# Pesticin C-Terminus-Like Muramidase: Side-Chain Swaps in a 63-Residue Minibinder

The target is the pesticin C-terminus-like muramidase from *Pseudomonas aeruginosa*, and the sequence used may be a single domain of it.

Target sequence: MTVLHSAPATATDFVARNELAAGQRAKTVAIVQGHITIGYGFDTFVHEESELNSLNLVDSTRQKVLPALQLSTSDPNFWSVYASLGQRLTDDDGLLLFSAKARAVVQHLAGDQFSGRWEGLPAAVKTVVLDLYYQYGQWQKFPKFQQAIISHDWPEAIHELRNWNGMPNDPNLSVTKRLEERAKYLAISFNYE

Starting binder, the first parent: MSKEEKKFEDYLEELLSEYGGEDAKEVFERLKKIYRRKIGKSSKKEYEDFFSDLIDFILLIFR

Structure prediction before any mutation:
Amino acid sequence: MTVLHSAPATATDFVARNELAAGQRAKTVAIVQGHITIGYGFDTFVHEESELNSLNLVDSTRQKVLPALQLSTSDPNFWSVYASLGQRLTDDDGLLLFSAKARAVVQHLAGDQFSGRWEGLPAAVKTVVLDLYYQYGQWQKFPKFQQAIISHDWPEAIHELRNWNGMPNDPNLSVTKRLEERAKYLAISFNYE
Amino acid sequence: MSKEEKKFEDYLEELLSEYGGEDAKEVFERLKKIYRRKIGKSSKKEYEDFFSDLIDFILLIFR
Repeated sequence: MTVLHSAPATATDFVARNELAAGQRAKTVAIVQGHITIGYGFDTFVHEESELNSLNLVDSTRQKVLPALQLSTSDPNFWSVYASLGQRLTDDDGLLLFSAKARAVVQHLAGDQFSGRWEGLPAAVKTVVLDLYYQYGQWQKFPKFQQAIISHDWPEAIHELRNWNGMPNDPNLSVTKRLEERAKYLAISFNYE
Repeated sequence: MSKEEKKFEDYLEELLSEYGGEDAKEVFERLKKIYRRKIGKSSKKEYEDFFSDLIDFILLIFR
């Protein structure tokens, strides 16, 4: 059944260390577009403290992540926080963060986010939506993409992924590579490409 | 571990064998250990809910 849905090549830009075991990759700390990103695409810049608190993380893991929230390379403390986080995170911390965020995303999407239609969405669409919401904070607004999904307008959903800010994505920017991977996954899954 | 938990784990291991790669299997095994050590005050339902929420993410992100 799931053979039709190849795993997308998500999170590839921050896991350049392909020789590391998957648990060690879960704790990697990278700079992606000026933001500290942990493991498999947890972008600390877009997450607020209240959202982090709502994940019910083990407290020691939460305390390690907390200083990285909403920092960018323009902040004077960025480099010291980046170095400290990279030194302090353990393999367990990485997997705990992954599991907590993933579960929060699933629980959020079961609510009213898609007008009660989450369970009826095609599996490929669920995959892309899960991946997108994992990256961003739970209050992130994607109104055009969301409306396309609610309306079952898959060509429009793909268009929005390729035109994220109202104009064609630049394929050479790492920030848009994941959006293009999501768009390709849907297009292939629906036999449009 | 109860008989029902073993059936649930066998089901997930079959999904991982059919649709996952070595990274997905490694992550699943490590999360089981972490759950027992750092999360679990588990009823069977809490354990099953934890991993039912995660399996699609594990298969999505790890190959």

All structures and rankings described here are computed, not measured, so whether any of these designs really binds is unknown.

## R63Q

The first candidate carries R63Q, in the loop after the binder's helix 3, and it ranks far lower than the parent. The parent's Arg63 packs against the target's Ala7, whereas Gln63 has only slight contact with the target's Thr12 and Asp13. Elsewhere, binder Ser52 gains the target's Met1 and binder Phe50 loses the target's Ser99. The shorter, neutral side chain may hold this edge less well, but such small changes hardly account for so large a drop. The parent stays.

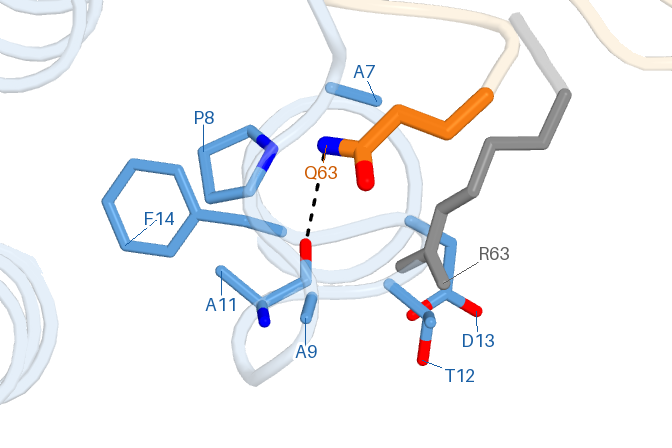
Close-up of R63Q, with the old side chain in gray, the new one in orange and target residues including Ala7, Thr12 and Asp13 in blue. In every panel, a dashed line is a polar contact in that particular model; a bond that most other predictions lack is treated as absent in the text.

## R30F + I34L + R37P

Three swaps on helix 2, R30F, I34L and R37P, are made together, and the candidate is far inferior by the score. In the parent, Arg30 packs on the target's Gly23 and Leu95 and forms a salt bridge with its Asp91. Ile34 lies against Asp92, Leu95 and Leu96, and Arg37 pairs with Asp92. The model finds no reliable placement for the new version. Two positive charges facing target acids are gone, and proline tends to disrupt helices; either could contribute, and the swaps cannot be separated. The parent is kept.

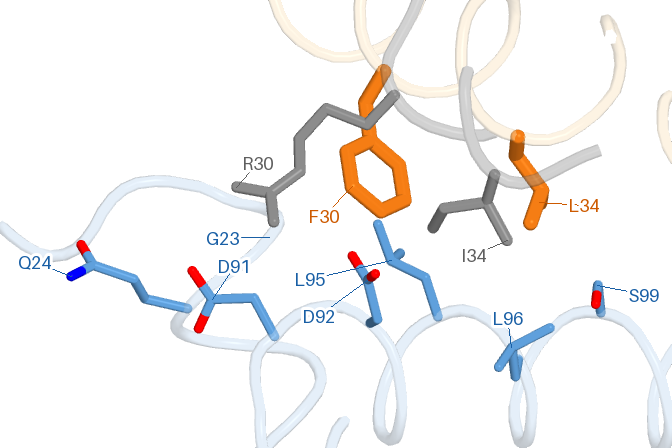
Close-up of R30F and I34L laid onto the parent's pose, with target residues including Asp91, Asp92, Leu95 and Leu96.

## V27I + D53Q + I58V

This candidate combines V27I on helix 2 with D53Q and I58V on helix 3, and it underperforms the parent in silico by a wide margin. Val27 and Ile58 have only light contact with the target, at Ala22 and Phe98 respectively. Asp53 does more, packing on the target's Arg103 and forming a salt bridge with it. Glutamine is neutral and cannot keep that bridge, which may matter most here, though the trial does not isolate it. The predicted binding mode is no longer dependable, and the parent is unchanged.

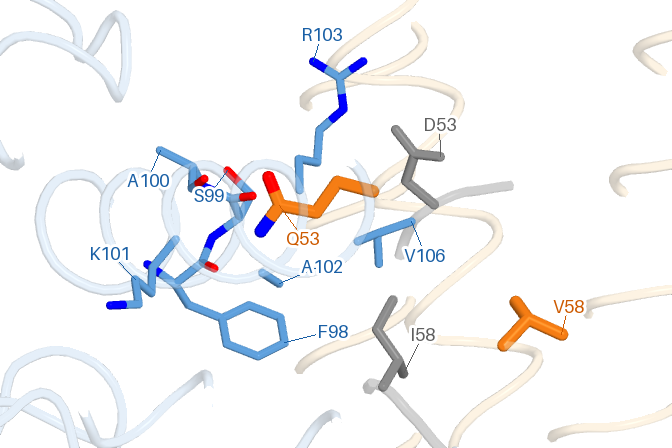
Close-up of D53Q and I58V laid onto the parent's pose, with target residues including Phe98, Arg103 and Val106.

## V27F

With V27F as its only swap, the next candidate is predicted to be strongly deleterious. Val27, on helix 2, only grazes the target's Ala22 in the parent. The much larger phenylalanine leaves the model without a convincing complex, so there are no new contacts to interpret. Perhaps the added bulk does not suit this parent's placement, but the contacts do not show it. Valine remains.

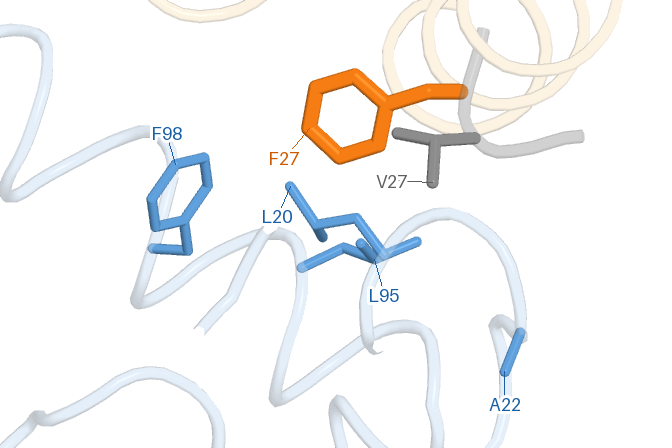
Close-up of V27F, with the target's Leu20, Ala22, Leu95 and Phe98.

## L54N

L54N, a single swap on helix 3, ranks far below the parent. Leu54 packs against the target's Ser99 and Arg103. Asparagine is polar where leucine is greasy, so it probably gives up nonpolar packing at this spot. No trustworthy arrangement of the complex emerges, and Leu54 is retained.

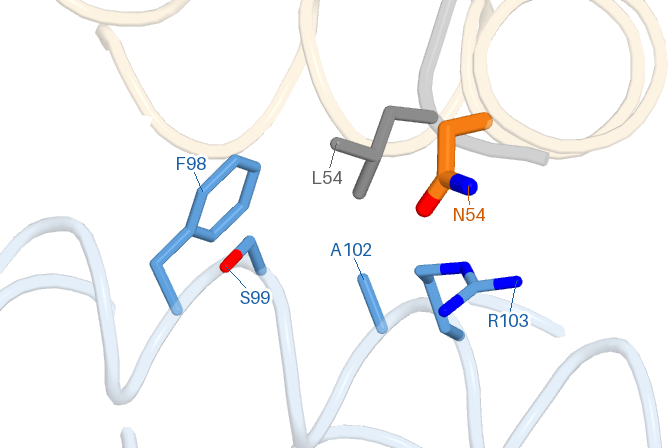
Close-up of L54N laid onto the parent's pose, with the target's Phe98, Ser99, Ala102 and Arg103.

## I39W + D49Q + F50S

Here I39W on helix 2 joins D49Q and F50S on helix 3, and the result is far inferior to the parent by the score. Ile39 packs on the target's Leu96, Asp49 lies loosely near Arg103, and Phe50 covers Ser99 and Arg103. Serine is small and polar, so F50S likely strips away much of that cover, but the other two swaps could also be at fault. The modelled pose is unreliable, and none of the three is carried forward.

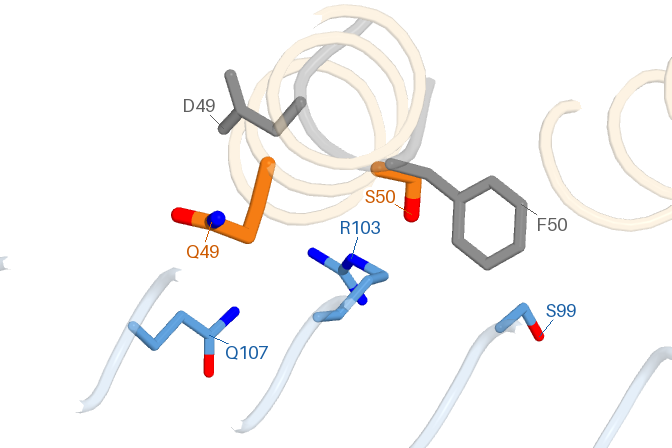
Close-up of F50S and D49Q laid onto the parent's pose, with the target's Ser99, Arg103 and Gln107.

## F50M

F50M tests position 50 on its own, and the candidate underperforms in silico, again by a wide margin. Methionine is nonpolar like the phenylalanine it replaces, but it has no aromatic ring to lay against the target's Ser99 and Arg103. Loss of the ring is a plausible reason for the drop. The model offers no firm binding mode, and Phe50 stays.

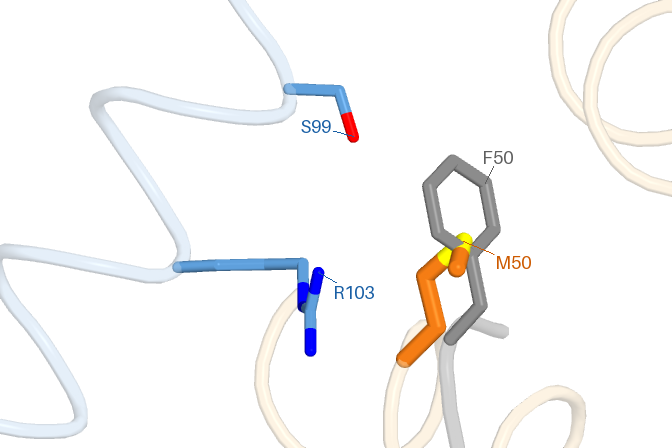
Close-up of F50M, with the target's Ser99 and Arg103.

## I39F + F57L + I61E

I39F on helix 2 is combined with F57L and I61E on helix 3, and the set is predicted to be highly deleterious. Phe57 has the broadest contact of the three, meeting the target's Phe98, Ala102, Val105, Val106, Leu130 and Tyr134. Ile61 packs on Tyr40 and Phe98, and Ile39 on Leu96. A smaller residue at 57 and a charged one at 61 both look ill-suited to these largely nonpolar surroundings, though neither is tested alone. The complex is not placed with confidence, and the parent holds.

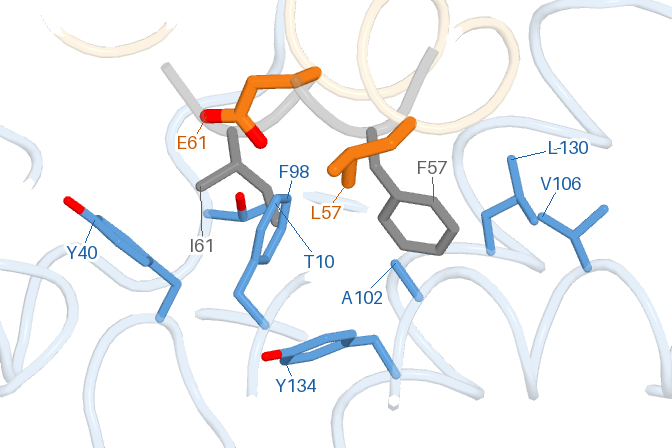
Close-up of F57L and I61E laid onto the parent's pose, with target residues including Tyr40, Phe98, Val106, Leu130 and Tyr134.

## I39V + D53E + F62L

The swaps I39V on helix 2, D53E on helix 3 and F62L in the loop after it are all conservative, yet together they rank far lower than the parent. Ile39 packs on the target's Leu96, Asp53 pairs with its Arg103, and Phe62 meets its Ala22, Tyr40 and Phe98. Glutamate keeps the charge of aspartate but is longer, while F62L removes a ring. With no settled pose to inspect, the cause stays open. The parent is unchanged.

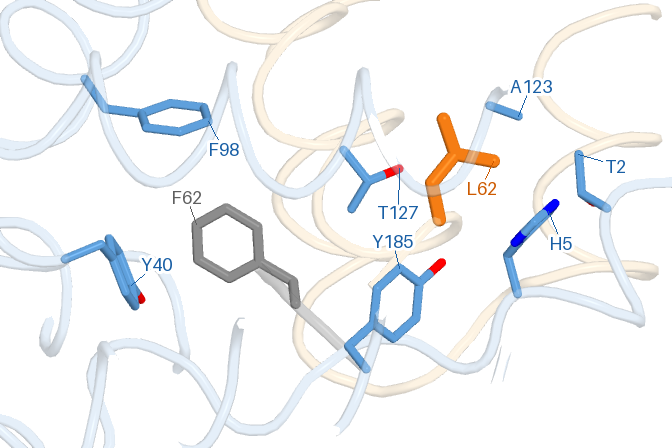
Close-up of F62L laid onto the parent's pose, with target residues including Tyr40, Phe98, Ala123 and Thr127.

## R30E

R30E reverses the charge at one helix 2 position, and the candidate is far inferior by the score. In the parent, Arg30 forms a salt bridge with the target's Asp91 and packs on Gly23 and Leu95. Glutamate would instead bring a negative charge towards an acidic patch, and repulsion is the likely reason for the failure. The model no longer commits to a pose, and Arg30 is kept.

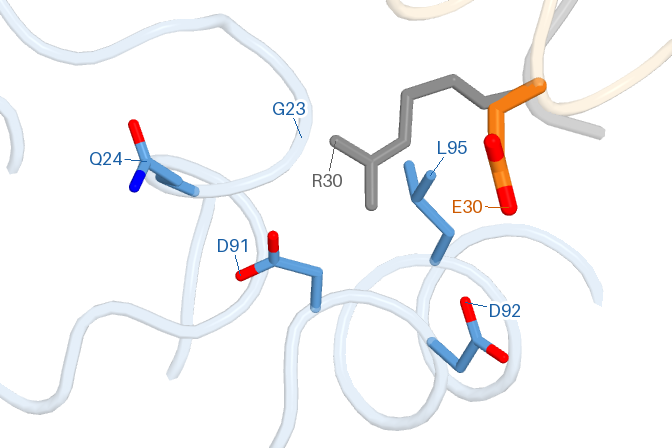
Close-up of R30E laid onto the parent's pose, with target residues including Gly23, Asp91, Asp92 and Leu95.

## F50L

F50L returns to position 50 with another nonpolar side chain, and it ranks lower than the parent, by a clear but not extreme amount. Leu50 still packs on the target's Arg103 but loses Ser99, and the whole pose shifts. Binder Arg30 gains a salt bridge with the target's Asp92, and Tyr35 gains packing on Leu96 and a hydrogen bond to Ser99, while Ile39 loses Leu96. These gains do not rescue the ranking. As with F50M, a missing ring may be the problem. Phe50 remains.

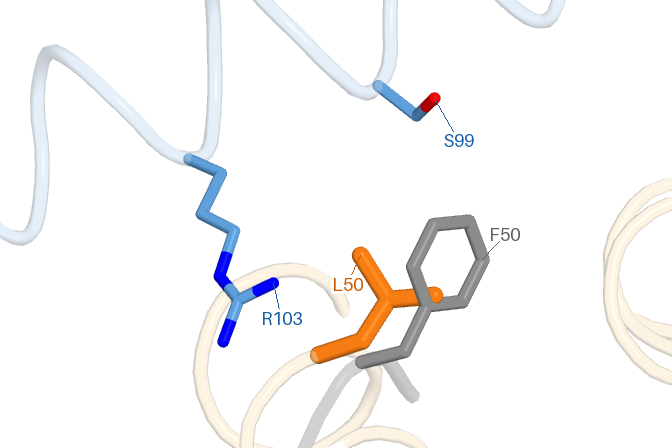
Close-up of F50L, with the target's Ser99 and Arg103.

## V27F + I34A + D56E

V27F and I34A on helix 2 are combined with D56E on helix 3, and this candidate outperforms the parent in silico. Phe27 now packs on the target's Leu20, Tyr40, Leu95 and Phe98, a mostly nonpolar group that suits an aromatic ring. Ala34 keeps Asp92, Leu95 and Leu96 despite its smaller size. Asp56 had no steady contact; Glu56 forms a salt bridge with the target's Lys126 and a hydrogen bond to Trp118, though it also sits near the like-charged Glu119.

The pose shifts as well. Binder Arg30 gains a hydrogen bond to the target's Tyr40, and Lys38 gains one to Ser60 while coming close to Lys64, another positive charge. Phe62 loses Tyr40 and Phe98. V27F failed alone, so the benefit seems to depend on the combination, and no single swap can claim it. All three are carried forward in the new parent.

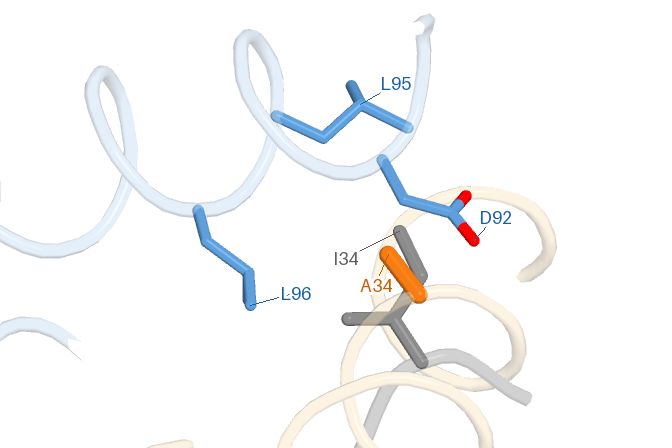
Close-up of I34A, with the target's Asp92, Leu95 and Leu96.

## A34E + L54K + E56Y

Built on the new parent, A34E on helix 2 with L54K and E56Y on helix 3 is predicted to be severely deleterious. Glu34 would place a negative charge beside the target's Asp92, and Lys54 a positive one beside Arg103. Tyr56 cannot maintain the salt bridge that Glu56 makes with Lys126. Unfavorable charge is a reasonable suspect, but the swaps are not separated and the predicted complex is unreliable. The parent stays.

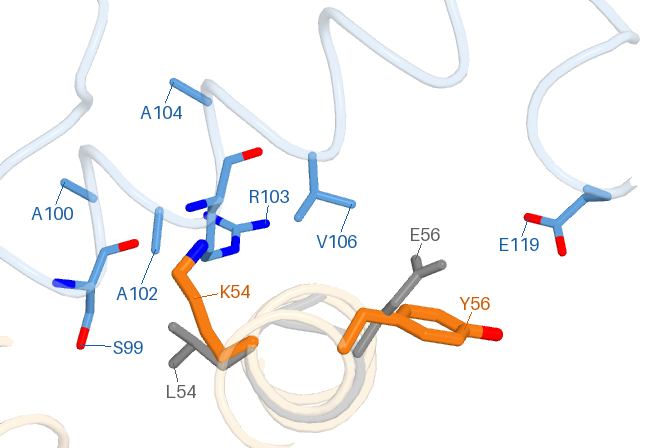
Close-up of E56Y and L54K laid onto the parent's pose, with target residues including Ser99, Arg103, Val106 and Glu119.

## L15T + I61F + R63Q

L15T on helix 1, I61F on helix 3 and R63Q in the loop make up a candidate that ranks clearly lower than the parent. Position 15 has no steady target contact before or after. Ile61 packs on the target's Ala16, Arg17 and Leu130; Phe61 keeps Ala16, adds Leu20 and drops the other two. Arg63 loses its backbone hydrogen bond to Arg17, leaving Gln63 in light contact with Ala7, and Leu60 loses its backbone hydrogen bond to Thr127. The lost contacts fit the lower rank, without singling out one swap. None is adopted.

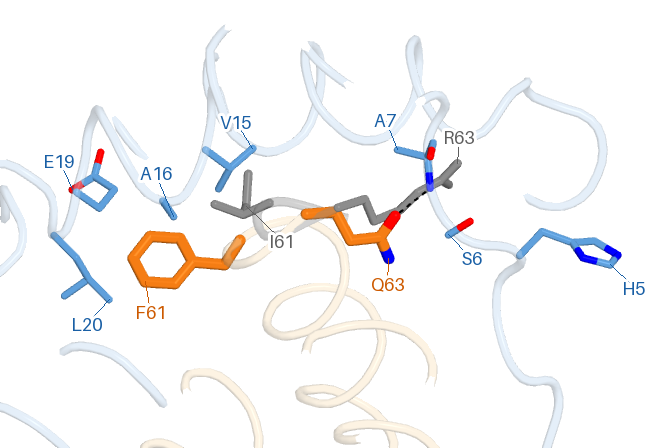
Close-up of I61F and R63Q, with target residues including Ala7, Ala16 and Leu20.

## A34D + I39K + D53R

A34D and I39K on helix 2, together with D53R on helix 3, give a candidate far inferior to the parent by the score. Ala34 lies beside the target's Asp92, where another acid should be repelled. Ile39 packs on Val58 and Leu96, nonpolar neighbors for a charged lysine. Asp53 forms a salt bridge with Arg103 and a hydrogen bond to Gln107, and arginine would set like charges together. All three look unfavorable, but their shares are unknown, and the model yields no solid pose. The parent is retained.

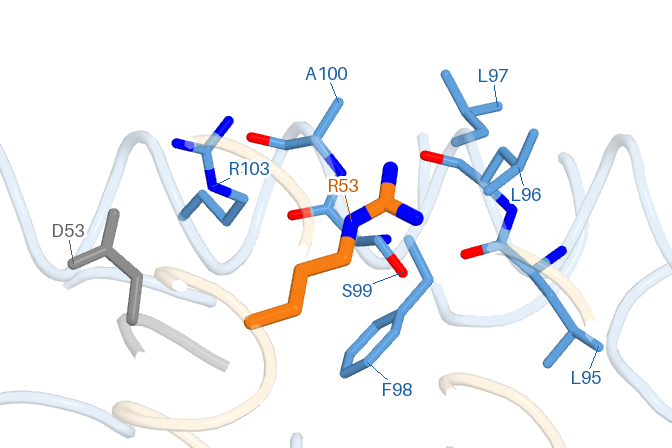
Close-up of D53R laid onto the parent's pose, with target residues including Phe98, Ser99 and Arg103.

## I61F

I61F, now on its own, ranks far lower than the parent. Yet Phe61 keeps the target's Ala16, Arg17 and Leu130 and adds Thr127 and Asp131. The contacts do not explain the result; at most, the larger ring may fit at a cost they do not reveal. Ile61 stays.

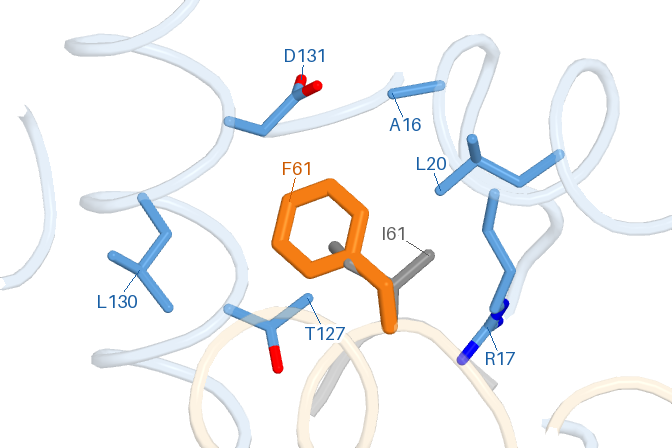
Close-up of I61F, with the target's Ala16, Arg17, Leu20, Thr127, Leu130 and Asp131.

## F62M

F62M, a single swap in the loop after helix 3, is superior to the parent by the score. Phe62 packs on the target's Leu20. Met62 keeps that contact, and its backbone gains a hydrogen bond to Arg17, while binder Ile61 gains packing on Asp131. Methionine is still nonpolar but lacks the rigid ring, which may let the chain end settle better. F62M joins V27F, I34A and D56E in the parent.

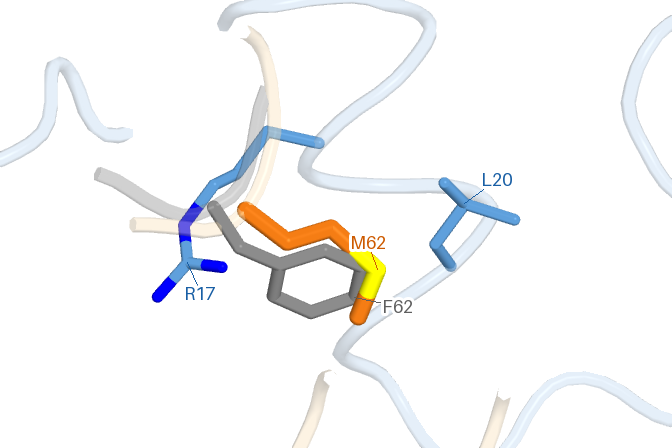
Close-up of F62M, with the target's Arg17 and Leu20.

## F27I + M62V + R63Y

F27I on helix 2 is joined by M62V and R63Y in the loop, and the candidate underperforms the parent in silico by a large margin. Phe27 packs on the target's Leu20, Tyr40, Leu95 and Phe98, and isoleucine would remove its ring. Met62 packs on Leu20 and bonds through its backbone to Arg17, while Arg63 packs on Leu4. Losing the ring at 27 may hurt, but the three effects are entangled and no dependable pose is returned. The parent stands.

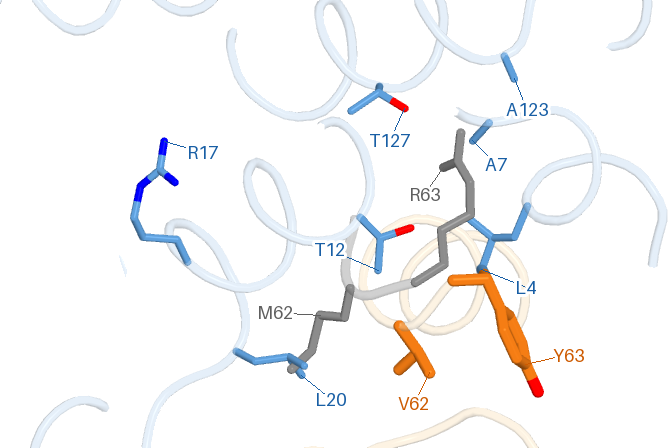
Close-up of R63Y and M62V laid onto the parent's pose, with target residues including Leu4, Arg17, Leu20 and Thr127.

## The Best Design

The overall best is the parent carrying V27F, I34A, D56E and F62M. It ranks far higher than the starting design, and its interface is predicted with confidence.

Final sequence: MSKEEKKFEDYLEELLSEYGGEDAKEFFERLKKAYRRKIGKSSKKEYEDFFSDLIEFILLIMR

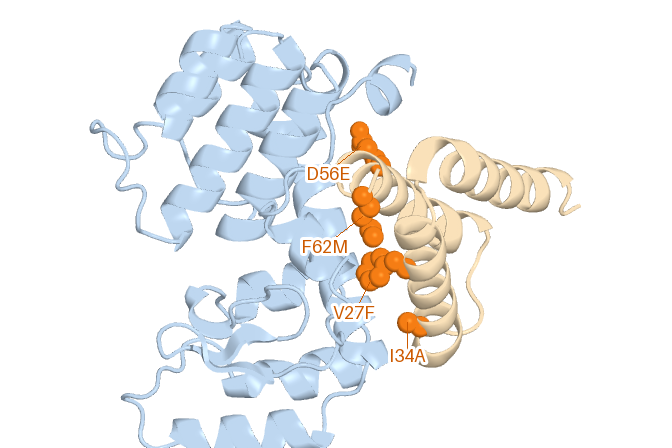
The whole final complex, with the target in pale blue, the binder in pale orange and the side chains that differ from the start as orange spheres.

## What This Target Wants from a Binder

The predictions favor a nonpolar core flanked by well-matched charges. Position 50 is the clearest case: phenylalanine packs on the target's Ser99 and Arg103, and both methionine and leucine rank lower when tried alone. Leu54, beside it, should stay nonpolar, since asparagine alone is heavily penalized. Phe57 fills the broadest nonpolar pocket, but its one replacement came with other swaps.

At position 27, an aromatic ring can reach the target's Leu20, Tyr40, Leu95 and Phe98. It is favored only alongside Ala34 and Glu56, having failed alone in the starting design. Position 34 tolerates a small alanine, and acids near the target's Asp92 look unwise, though they were tested only in combinations.

Charge should complement the target. Arg30 belongs near the acidic patch around Asp91 and Asp92, as the failure of R30E alone suggests. Arg37 and Lys38 appear to serve the same region, with less direct evidence. Asp53 suits the target's Arg103; glutamine, glutamate and arginine all accompany poor rankings there, but never alone. Glu56 matches Lys126, though its separate value is untested.

Near the end of the chain, Ile61 is preferred to phenylalanine, even though the larger residue makes more contacts. Met62 is preferred to phenylalanine, and Arg63 to glutamine, each in a single-swap comparison. Ile39 is best left alone for now: every replacement tried there fails, but always in company. Above all, the predictions advise against reversing charges beside the target's acids, putting polar groups into the greasy core, or judging a swap by its number of contacts alone.